# A nanobody against the ricin B-type lectin domain of hemolysin 4

A phenylalanine on a target loop, surrounded by binder side chains, was the landmark of this site. The target was the ricin B-type lectin domain of hemolysin 4 from Aeromonas salmonicida, and the binder was a 116-residue nanobody. All structures and binding changes here were computed, not measured.

Target sequence: RPVNLQLGGFDNRCLSAGAEHGLSAVTCDETSAAQSFIYDQYGRYVSALDTRRCLDGNNLGQLQSCRLSLGQRWEWKADSDALSNLSAHQLL

Starting nanobody: EVQLVESGGGLVQPGRSLTLSCAASGFTVSDYNNGWYRQAPGKQRELVAANVSESGIYADSVKGRFTISRDNAKNSIYLQMNSLRPEDTALYYCAAYDFDDKKLYWGQGTQVTVSS

Predicted starting complex, target first:
Amino acid sequence: RPVNLQLGGFDNRCLSAGAEHGLSAVTCDETSAAQSFIYDQYGRYVSALDTRRCLDGNNLGQLQSCRLSLGQRWEWKADSDALSNLSAHQLL
Amino acid sequence: EVQLVESGGGLVQPGRSLTLSCAASGFTVSDYNNGWYRQAPGKQRELVAANVSESGIYADSVKGRFTISRDNAKNSIYLQMNSLRPEDTALYYCAAYDFDDKKLYWGQGTQVTVSS
């Protein structure tokens, strides 16, 4: 169901959506809708705060309108304990 | 051997700017999540800014005022701090996280003091 997205290596810091869909790093709070994302059937992390907005590996500073692109598709990489973006090929 | 060496700290007046630098050796900065933490006396350290992929991610308290960047050719990480406030006073640490060994590496820190 909804999950927080913790920054790899940065203890207790989670992505949080703010003004103009900007993303910041804040203390993790499981109760915050701004920090909640839903992994959908297309491999995207959709904001629970605004379900029209998705995490995009080609611009992690701001949530982007959801679309079917490799830049919004994520896969879990167990050996790195991290998410991998299918367009940027970089870990979160 | 992983090394991170910070520089550029100092005493500045409120409203002024400062640029911190971090020279990295023993790893390639583009392969790591890297960034800046700060710790004021008697407080827990806090993440200030991080390079994640090609994007900068910031703590709410500094967003819009601080800009993180890196120069892959110089294997260096930078923090541009504008509109400094007394509450930005802290020891600033450069940090890098290796996803393969899952260890966070630290520099020794550079002091930033913002005071009238």

Numbering is sequential along each chain, with no antibody scheme applied. At the start, binder Asn33, Tyr37, Leu47 and Ala50 gathered around target Phe10. CDR2 also ran past target Ala25, Leu60 and Gln90, while CDR3 covered Gly8, Gly9, Leu91 and Leu92. Each step made one mutation in the parent, the best design up to that point.

## 1. A50F

Binder Ala50, in CDR2, rested its methyl group against target Phe10. A50F was predicted to make the nanobody bind worse, and the parent was kept. The variant could not be placed reliably on the target, but a second ring probably needed more room than was available beside Phe10.

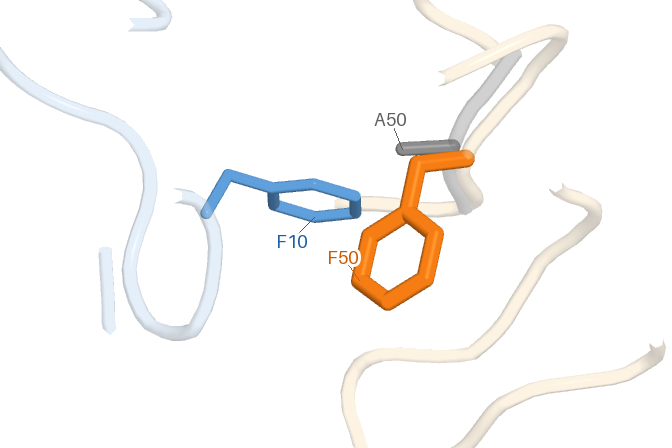
A50F beside target Phe10, with the old side chain gray, the new one orange and the target blue. Each close-up shows one of several predicted models, with close polar atoms joined by dashes; the description keeps to bonds found in a majority of the models.

## 2. N34L

Binder Asn34, in CDR1, only grazed target Phe10. The N34L variant gained predicted affinity and became the parent. Leucine was just as peripheral, although binder Leu104 now reached Phe10. Direct contacts at position 34 did not explain the gain; leucine may have helped settle the surrounding fold.

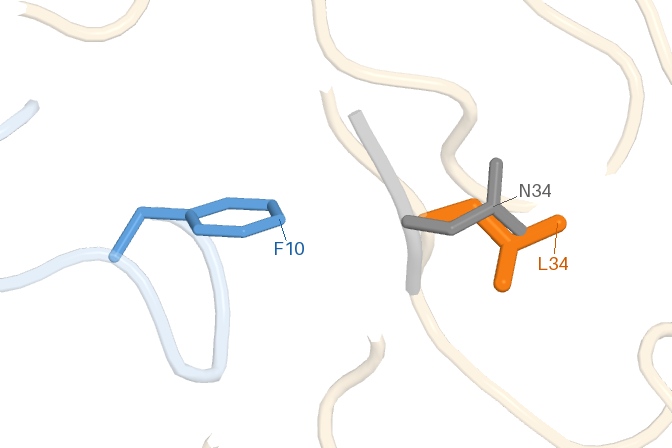
N34L with target Phe10.

## 3. G35W

Binder Gly35, also in CDR1, lay at the edge of contact with target Phe10. Under G35W, modelled binding was far worse, and the mutation was dropped. No dependable complex emerged. The bulky indole likely crowded space that glycine had left open for the target loop.

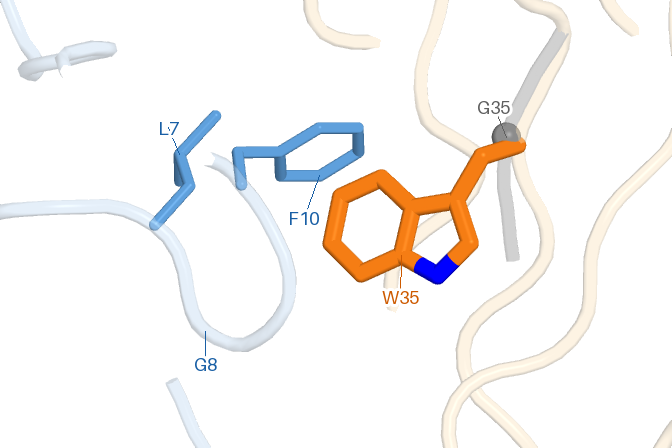
G35W with target Leu7, Gly8 and Phe10.

## 4. G56T

Binder Gly56, in CDR2, brushed target Gly61. Given G56T, the model expected greatly diminished binding, so glycine stayed. The variant's placement was uncertain, and so faint a contact hardly explained the loss. Glycine permits backbone angles that beta-branched threonine resists, and this loop may have needed them.

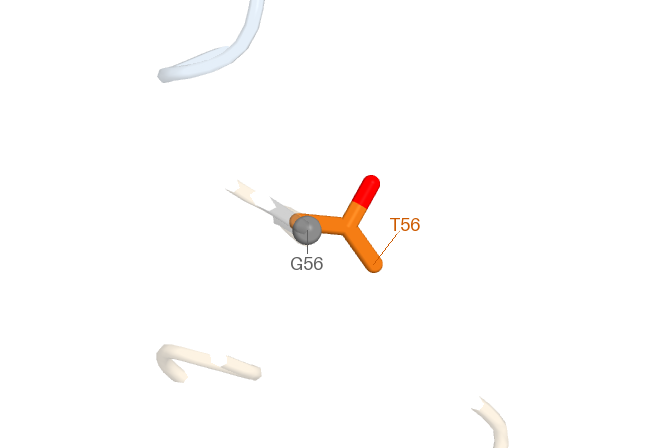
G56T, with no target residue near enough to be drawn.

## 5. Y97K

Binder Tyr97, in CDR3, lay against target Gly8 and Gly9. The prediction classed Y97K as strongly affinity-reducing, and the parent stood. There was no trustworthy arrangement to inspect. Glycines leave their backbone exposed, and a flat ring presumably covered it better than a flexible, charged chain could.

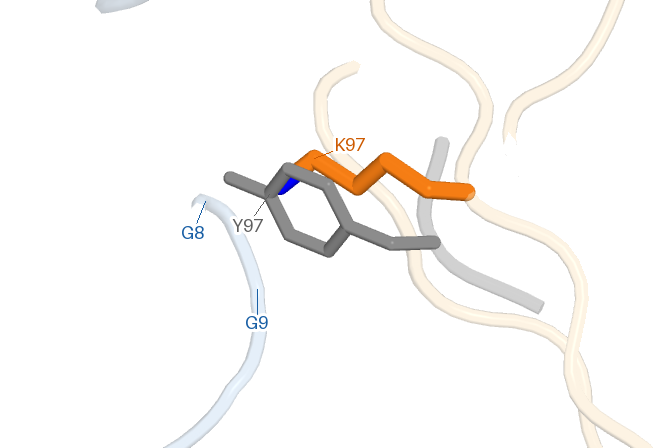
Y97K with target Gly8 and Gly9.

## 6. F99Y

Binder Phe99, in CDR3, touched target Gly8, Ala82, Leu91 and Leu92. According to the prediction, F99Y made the binder worse at holding the target, and it was set aside. Tyrosine retained Ala82 and Leu91 and hydrogen-bonded to the Leu91 backbone, but left Gly8 and Leu92. Binder Ser53 also lost a hydrogen bond to target Gln90, and binder Leu104 left target Phe10. Accommodating the hydroxyl probably shifted the ring on this nonpolar patch.

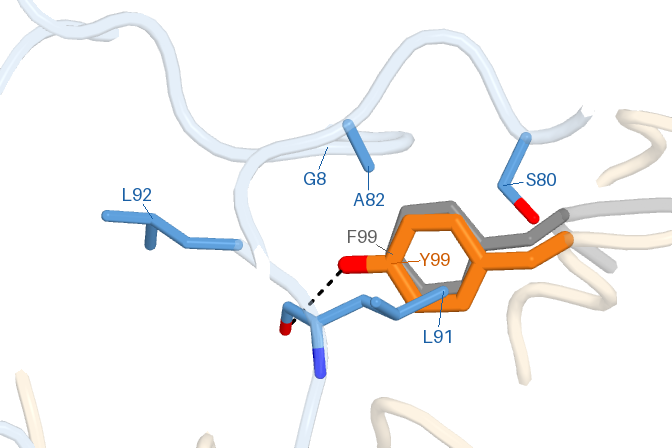
F99Y among target Gly8, Ser80, Ala82, Leu91 and Leu92.

## 7. S53T

Binder Ser53, in CDR2, leaned on target Gln90 and hydrogen-bonded to both it and the target's Gly57 backbone. S53T made the nanobody bind worse in the model and was not retained. Threonine kept the Gly57 bond and added contact with target Leu60, but now bonded to Gln90 through its own backbone. These contacts gave no clear explanation, though branching so near the backbone may have been awkward.

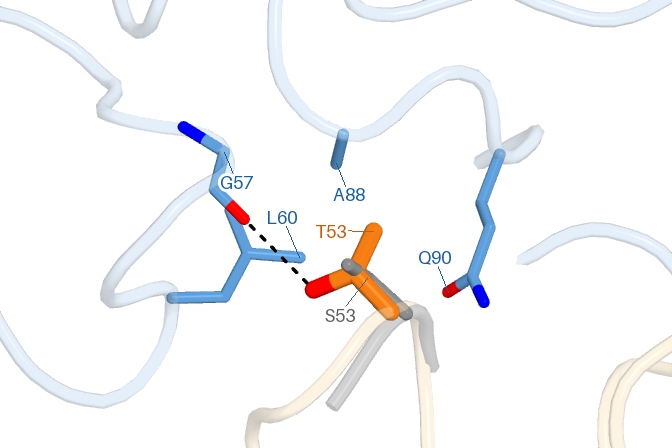
S53T with target Gly57, Leu60, Ala88 and Gln90.

## 8. F99L

The ring of binder Phe99 spanned target Gly8, Ala82, Leu91 and Leu92. The F99L variant suffered a large loss of predicted affinity, leaving the parent unchanged. The model settled on no convincing complex. Hydrophobicity alone seemed insufficient: taken with the tyrosine result, this suggested a preference for a broad, flat, nonpolar ring.

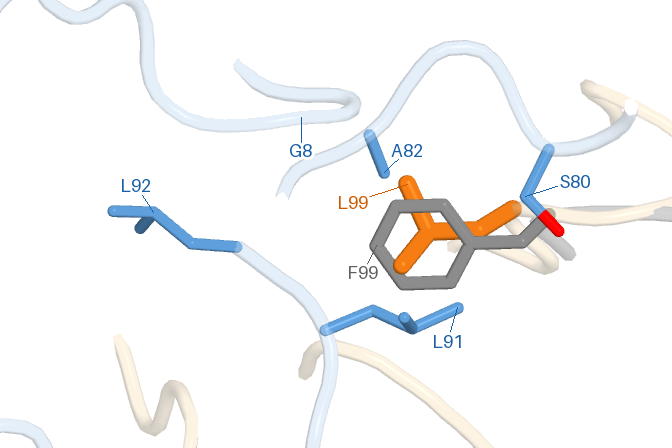
F99L among target Gly8, Ser80, Ala82, Leu91 and Leu92.

## 9. K102Y

Binder Lys102, in CDR3, hydrogen-bonded to the backbone of target Asp79, a helical residue. Under K102Y, computed binding was far worse, and lysine stayed. The bound geometry was unresolved. Tyrosine probably could not match lysine's flexible reach, and it removed a positive charge near target Asp79 and Asp81.

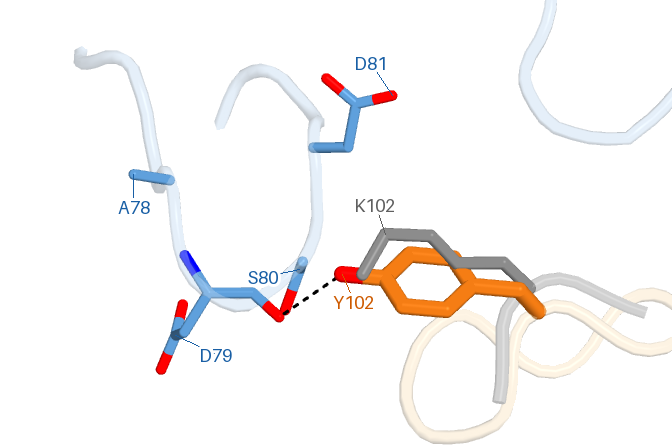
K102Y with target Ala78, Asp79, Ser80 and Asp81.

## 10. G35Y

Binder Gly35 made only glancing contact with target Phe10. Given G35Y, the model expected diminished binding, and the parent remained. Tyrosine reached target Leu7 and hydrogen-bonded to the Gly8 backbone. However, binder Asn33 lost its own bond to Gly8, and both it and binder Leu47 parted from Phe10. As with tryptophan, added bulk seemed to disturb the seating of the target loop.

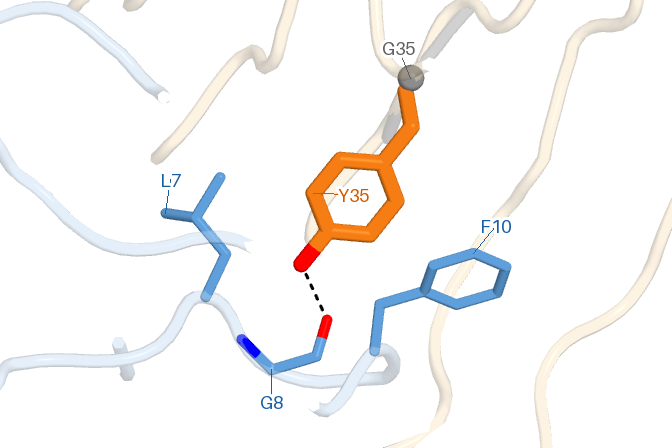
G35Y with target Leu7, Gly8 and Phe10.

## 11. S53M

Binder Ser53 still hydrogen-bonded to target Gly57 and Gln90. S53M was classed as strongly affinity-enhancing in the prediction and joined N34L in the parent. Methionine gave up those bonds and nestled among target Gly57, Leu60, Trp74, Asn85, Gln90, Leu91 and Leu92, while binder Phe99 lost touch with target Gly8. The long, unbranched side chain apparently filled a largely hydrophobic pocket too deep for serine or threonine.

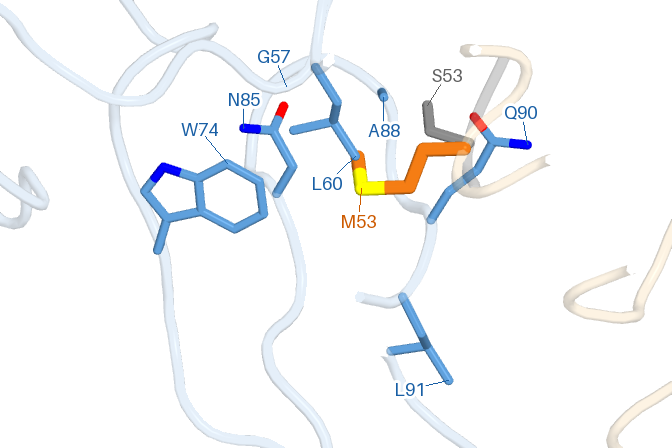
S53M among target Gly57, Leu60, Trp74, Asn85, Gln90 and Leu91.

## 12. N33G

Binder Asn33, in CDR1, hydrogen-bonded to the backbone of target Gly8 and sat against Phe10. According to the prediction, N33G made the binder much worse at holding the target, so it was discarded. No reliable binding mode was found. Removing the side chain presumably cost both interactions and may also have loosened CDR1.

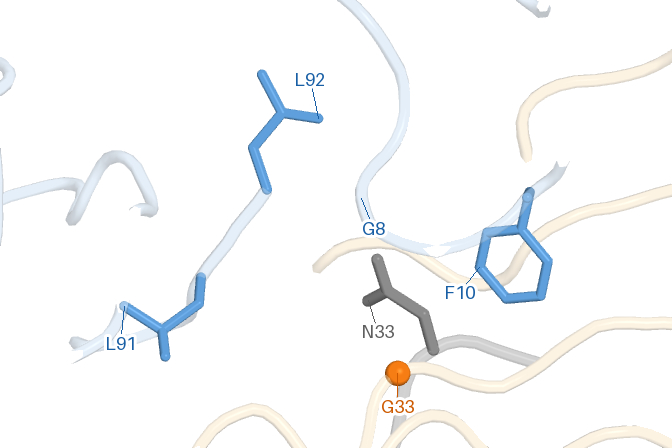
N33G with target Gly8, Phe10, Leu91 and Leu92.

## 13. V52R

Binder Val52, in CDR2, sat against target Leu60 and Leu92. V52R was predicted to make the nanobody bind worse, and valine was kept. Arginine retained Leu92, traded Leu60 for Phe10 and bonded to the target's Gly8 backbone. Binder Met53 and Phe99 picked up contacts, but binder Asn33 lost both Gly8 and Phe10. Arginine seemed to displace a better-suited partner for that loop.

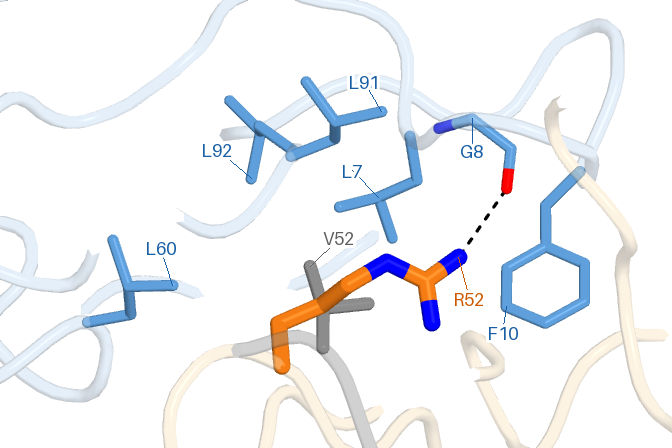
V52R with target Gly8, Phe10, Leu60 and Leu92.

## 14. N33A

Binder Asn33 engaged both the backbone of target Gly8 and the nearby Phe10. The N33A variant lost a great deal of predicted affinity and was not carried forward. Alanine still touched Phe10 but made no hydrogen bond, and binder Met53 and Leu104 lost target Leu92 and Phe10, respectively. Together with N33G, this pointed to the amide as an anchor that aligned its neighbours.

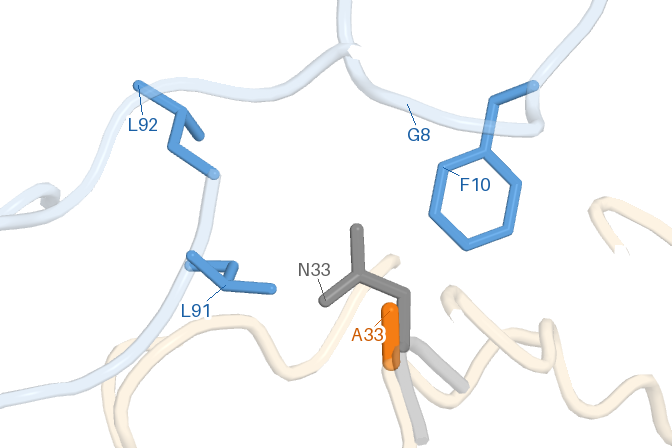
N33A with target Gly8, Phe10, Leu91 and Leu92.

## 15. M53E

Binder Met53 occupied the pocket that included target Leu60, Trp74, Leu91 and Leu92. Under M53E, predicted binding was far worse, and methionine stayed. Glutamate touched only target Gln90, and binder Leu104 came away from target Phe10. Although similar in length, glutamate would have to shed water from its carboxylate to enter, which probably kept it out.

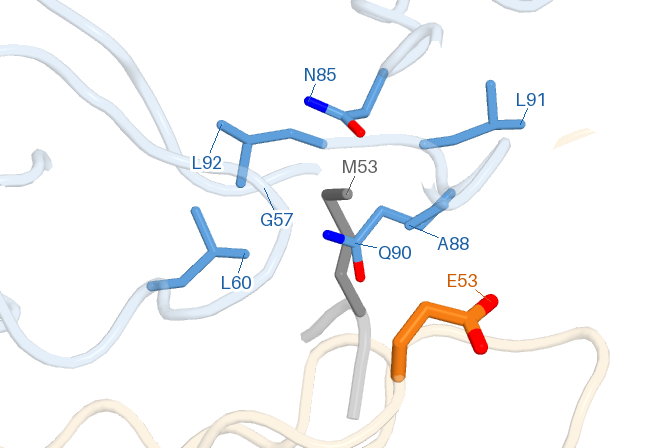
M53E among target Gly57, Leu60, Asn85, Gln90, Leu91 and Leu92.

## 16. I57W

Binder Ile57, in CDR2, fitted against target Leu15, Ser24, Ala25 and Leu60. Given I57W, the model expected weaker binding, and the parent was retained. Tryptophan kept those partners and added target Leu7 and Leu23, while binder Val52 exchanged Leu60 for Leu7 and Phe10. Binder Tyr58 lost its main-chain pairing with target Ala25, and binder Ser55 its hydrogen bond to target Leu60. The indole likely wedged CDR2 away from the target strand.

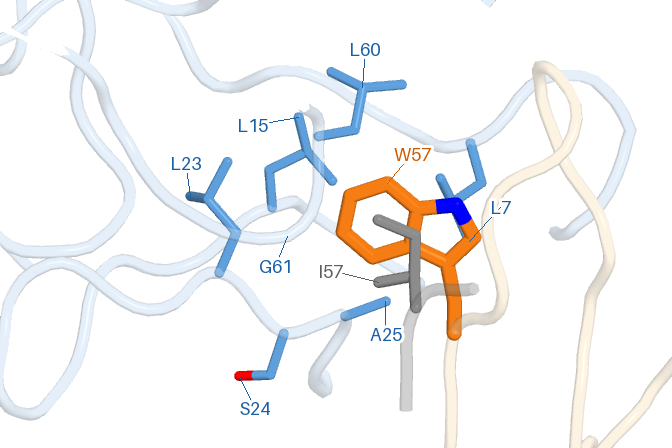
I57W among target Leu7, Leu15, Leu23, Ser24, Ala25 and Leu60.

## 17. Y97R

Binder Tyr97 covered target Gly8 and Gly9. The calculation classed Y97R as strongly affinity-reducing, so tyrosine remained. Arginine touched both glycines, yet binder Asn33 and Lys102 lost their bonds to the backbones of target Gly8 and Asp79, respectively. As with lysine, a flexible cation seemed a poor substitute for a ring that may have steadied nearby interactions.

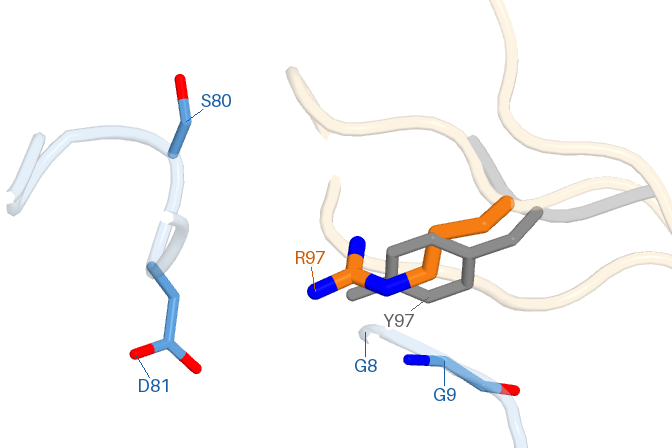
Y97R with target Gly8, Gly9, Ser80 and Asp81.

## 18. S55Q

Binder Ser55, in CDR2, touched target Leu60 and hydrogen-bonded to its backbone. According to the prediction, S55Q made the binder better at holding the target, and it was adopted. Glutamine preserved both interactions and added a bond to the backbone of target Gly57, while binder Phe99 exchanged target Leu92 for Ser80. The longer amide probably helped by bridging the target loop.

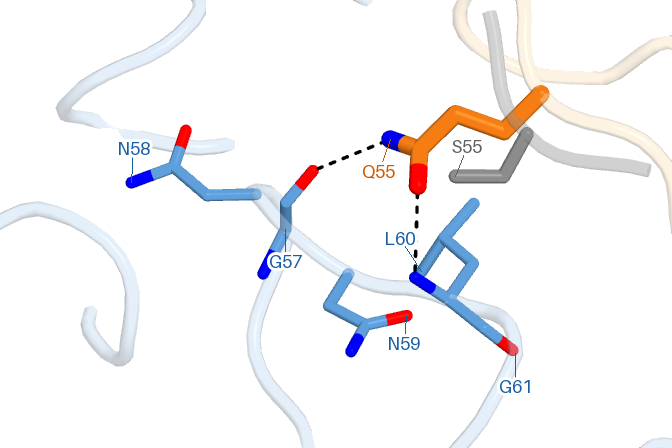
S55Q with target Gly57, Asn58, Asn59, Leu60 and Gly61.

## The resulting design

The best design carried N34L/S53M/S55Q and was predicted to bind far better than the start, with a confidently modelled interface.

Final sequence: EVQLVESGGGLVQPGRSLTLSCAASGFTVSDYNLGWYRQAPGKQRELVAANVMEQGIYADSVKGRFTISRDNAKNSIYLQMNSLRPEDTALYYCAAYDFDDKKLYWGQGTQVTVSS

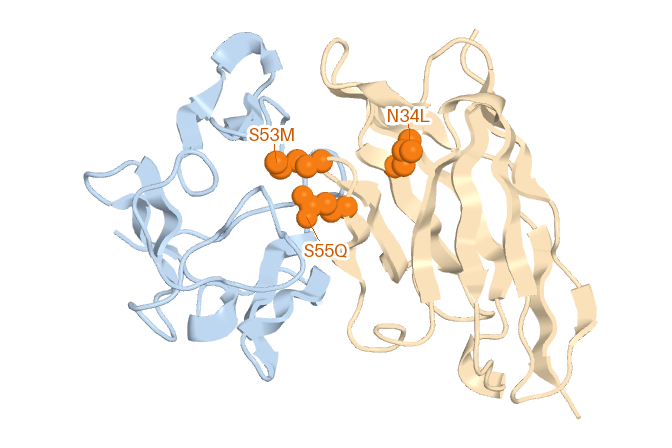
The whole final complex, with the target pale blue, the binder pale orange and side chains that differ from the start as orange spheres.

## What this target wants from a binder

Around target Phe10, the predictions favored a roomy cradle: small residues at binder positions 35 and 50, and Asn33 bonding to the target's Gly8 backbone. Binder Tyr37, Leu47 and Leu104 completed it but were never varied. Leucine was preferred to asparagine at position 34, probably for an indirect reason.

In CDR2, they favored a long, flexible, nonpolar side chain at 53 for the pocket by target Trp74, glutamine at 55, glycine at 56 and compact hydrophobic residues at 52 and 57. In CDR3, they favored tyrosine at 97 over the target's glycine pair, phenylalanine at 99 and lysine at 102 near target Asp79.

They disfavored charge at binder positions 52, 53 and 97, and large rings at 35, 50 and 57. Extra contacts did not raise predicted affinity when they came at the cost of the hydrogen bonds to the backbones of target Gly8 or Ala25.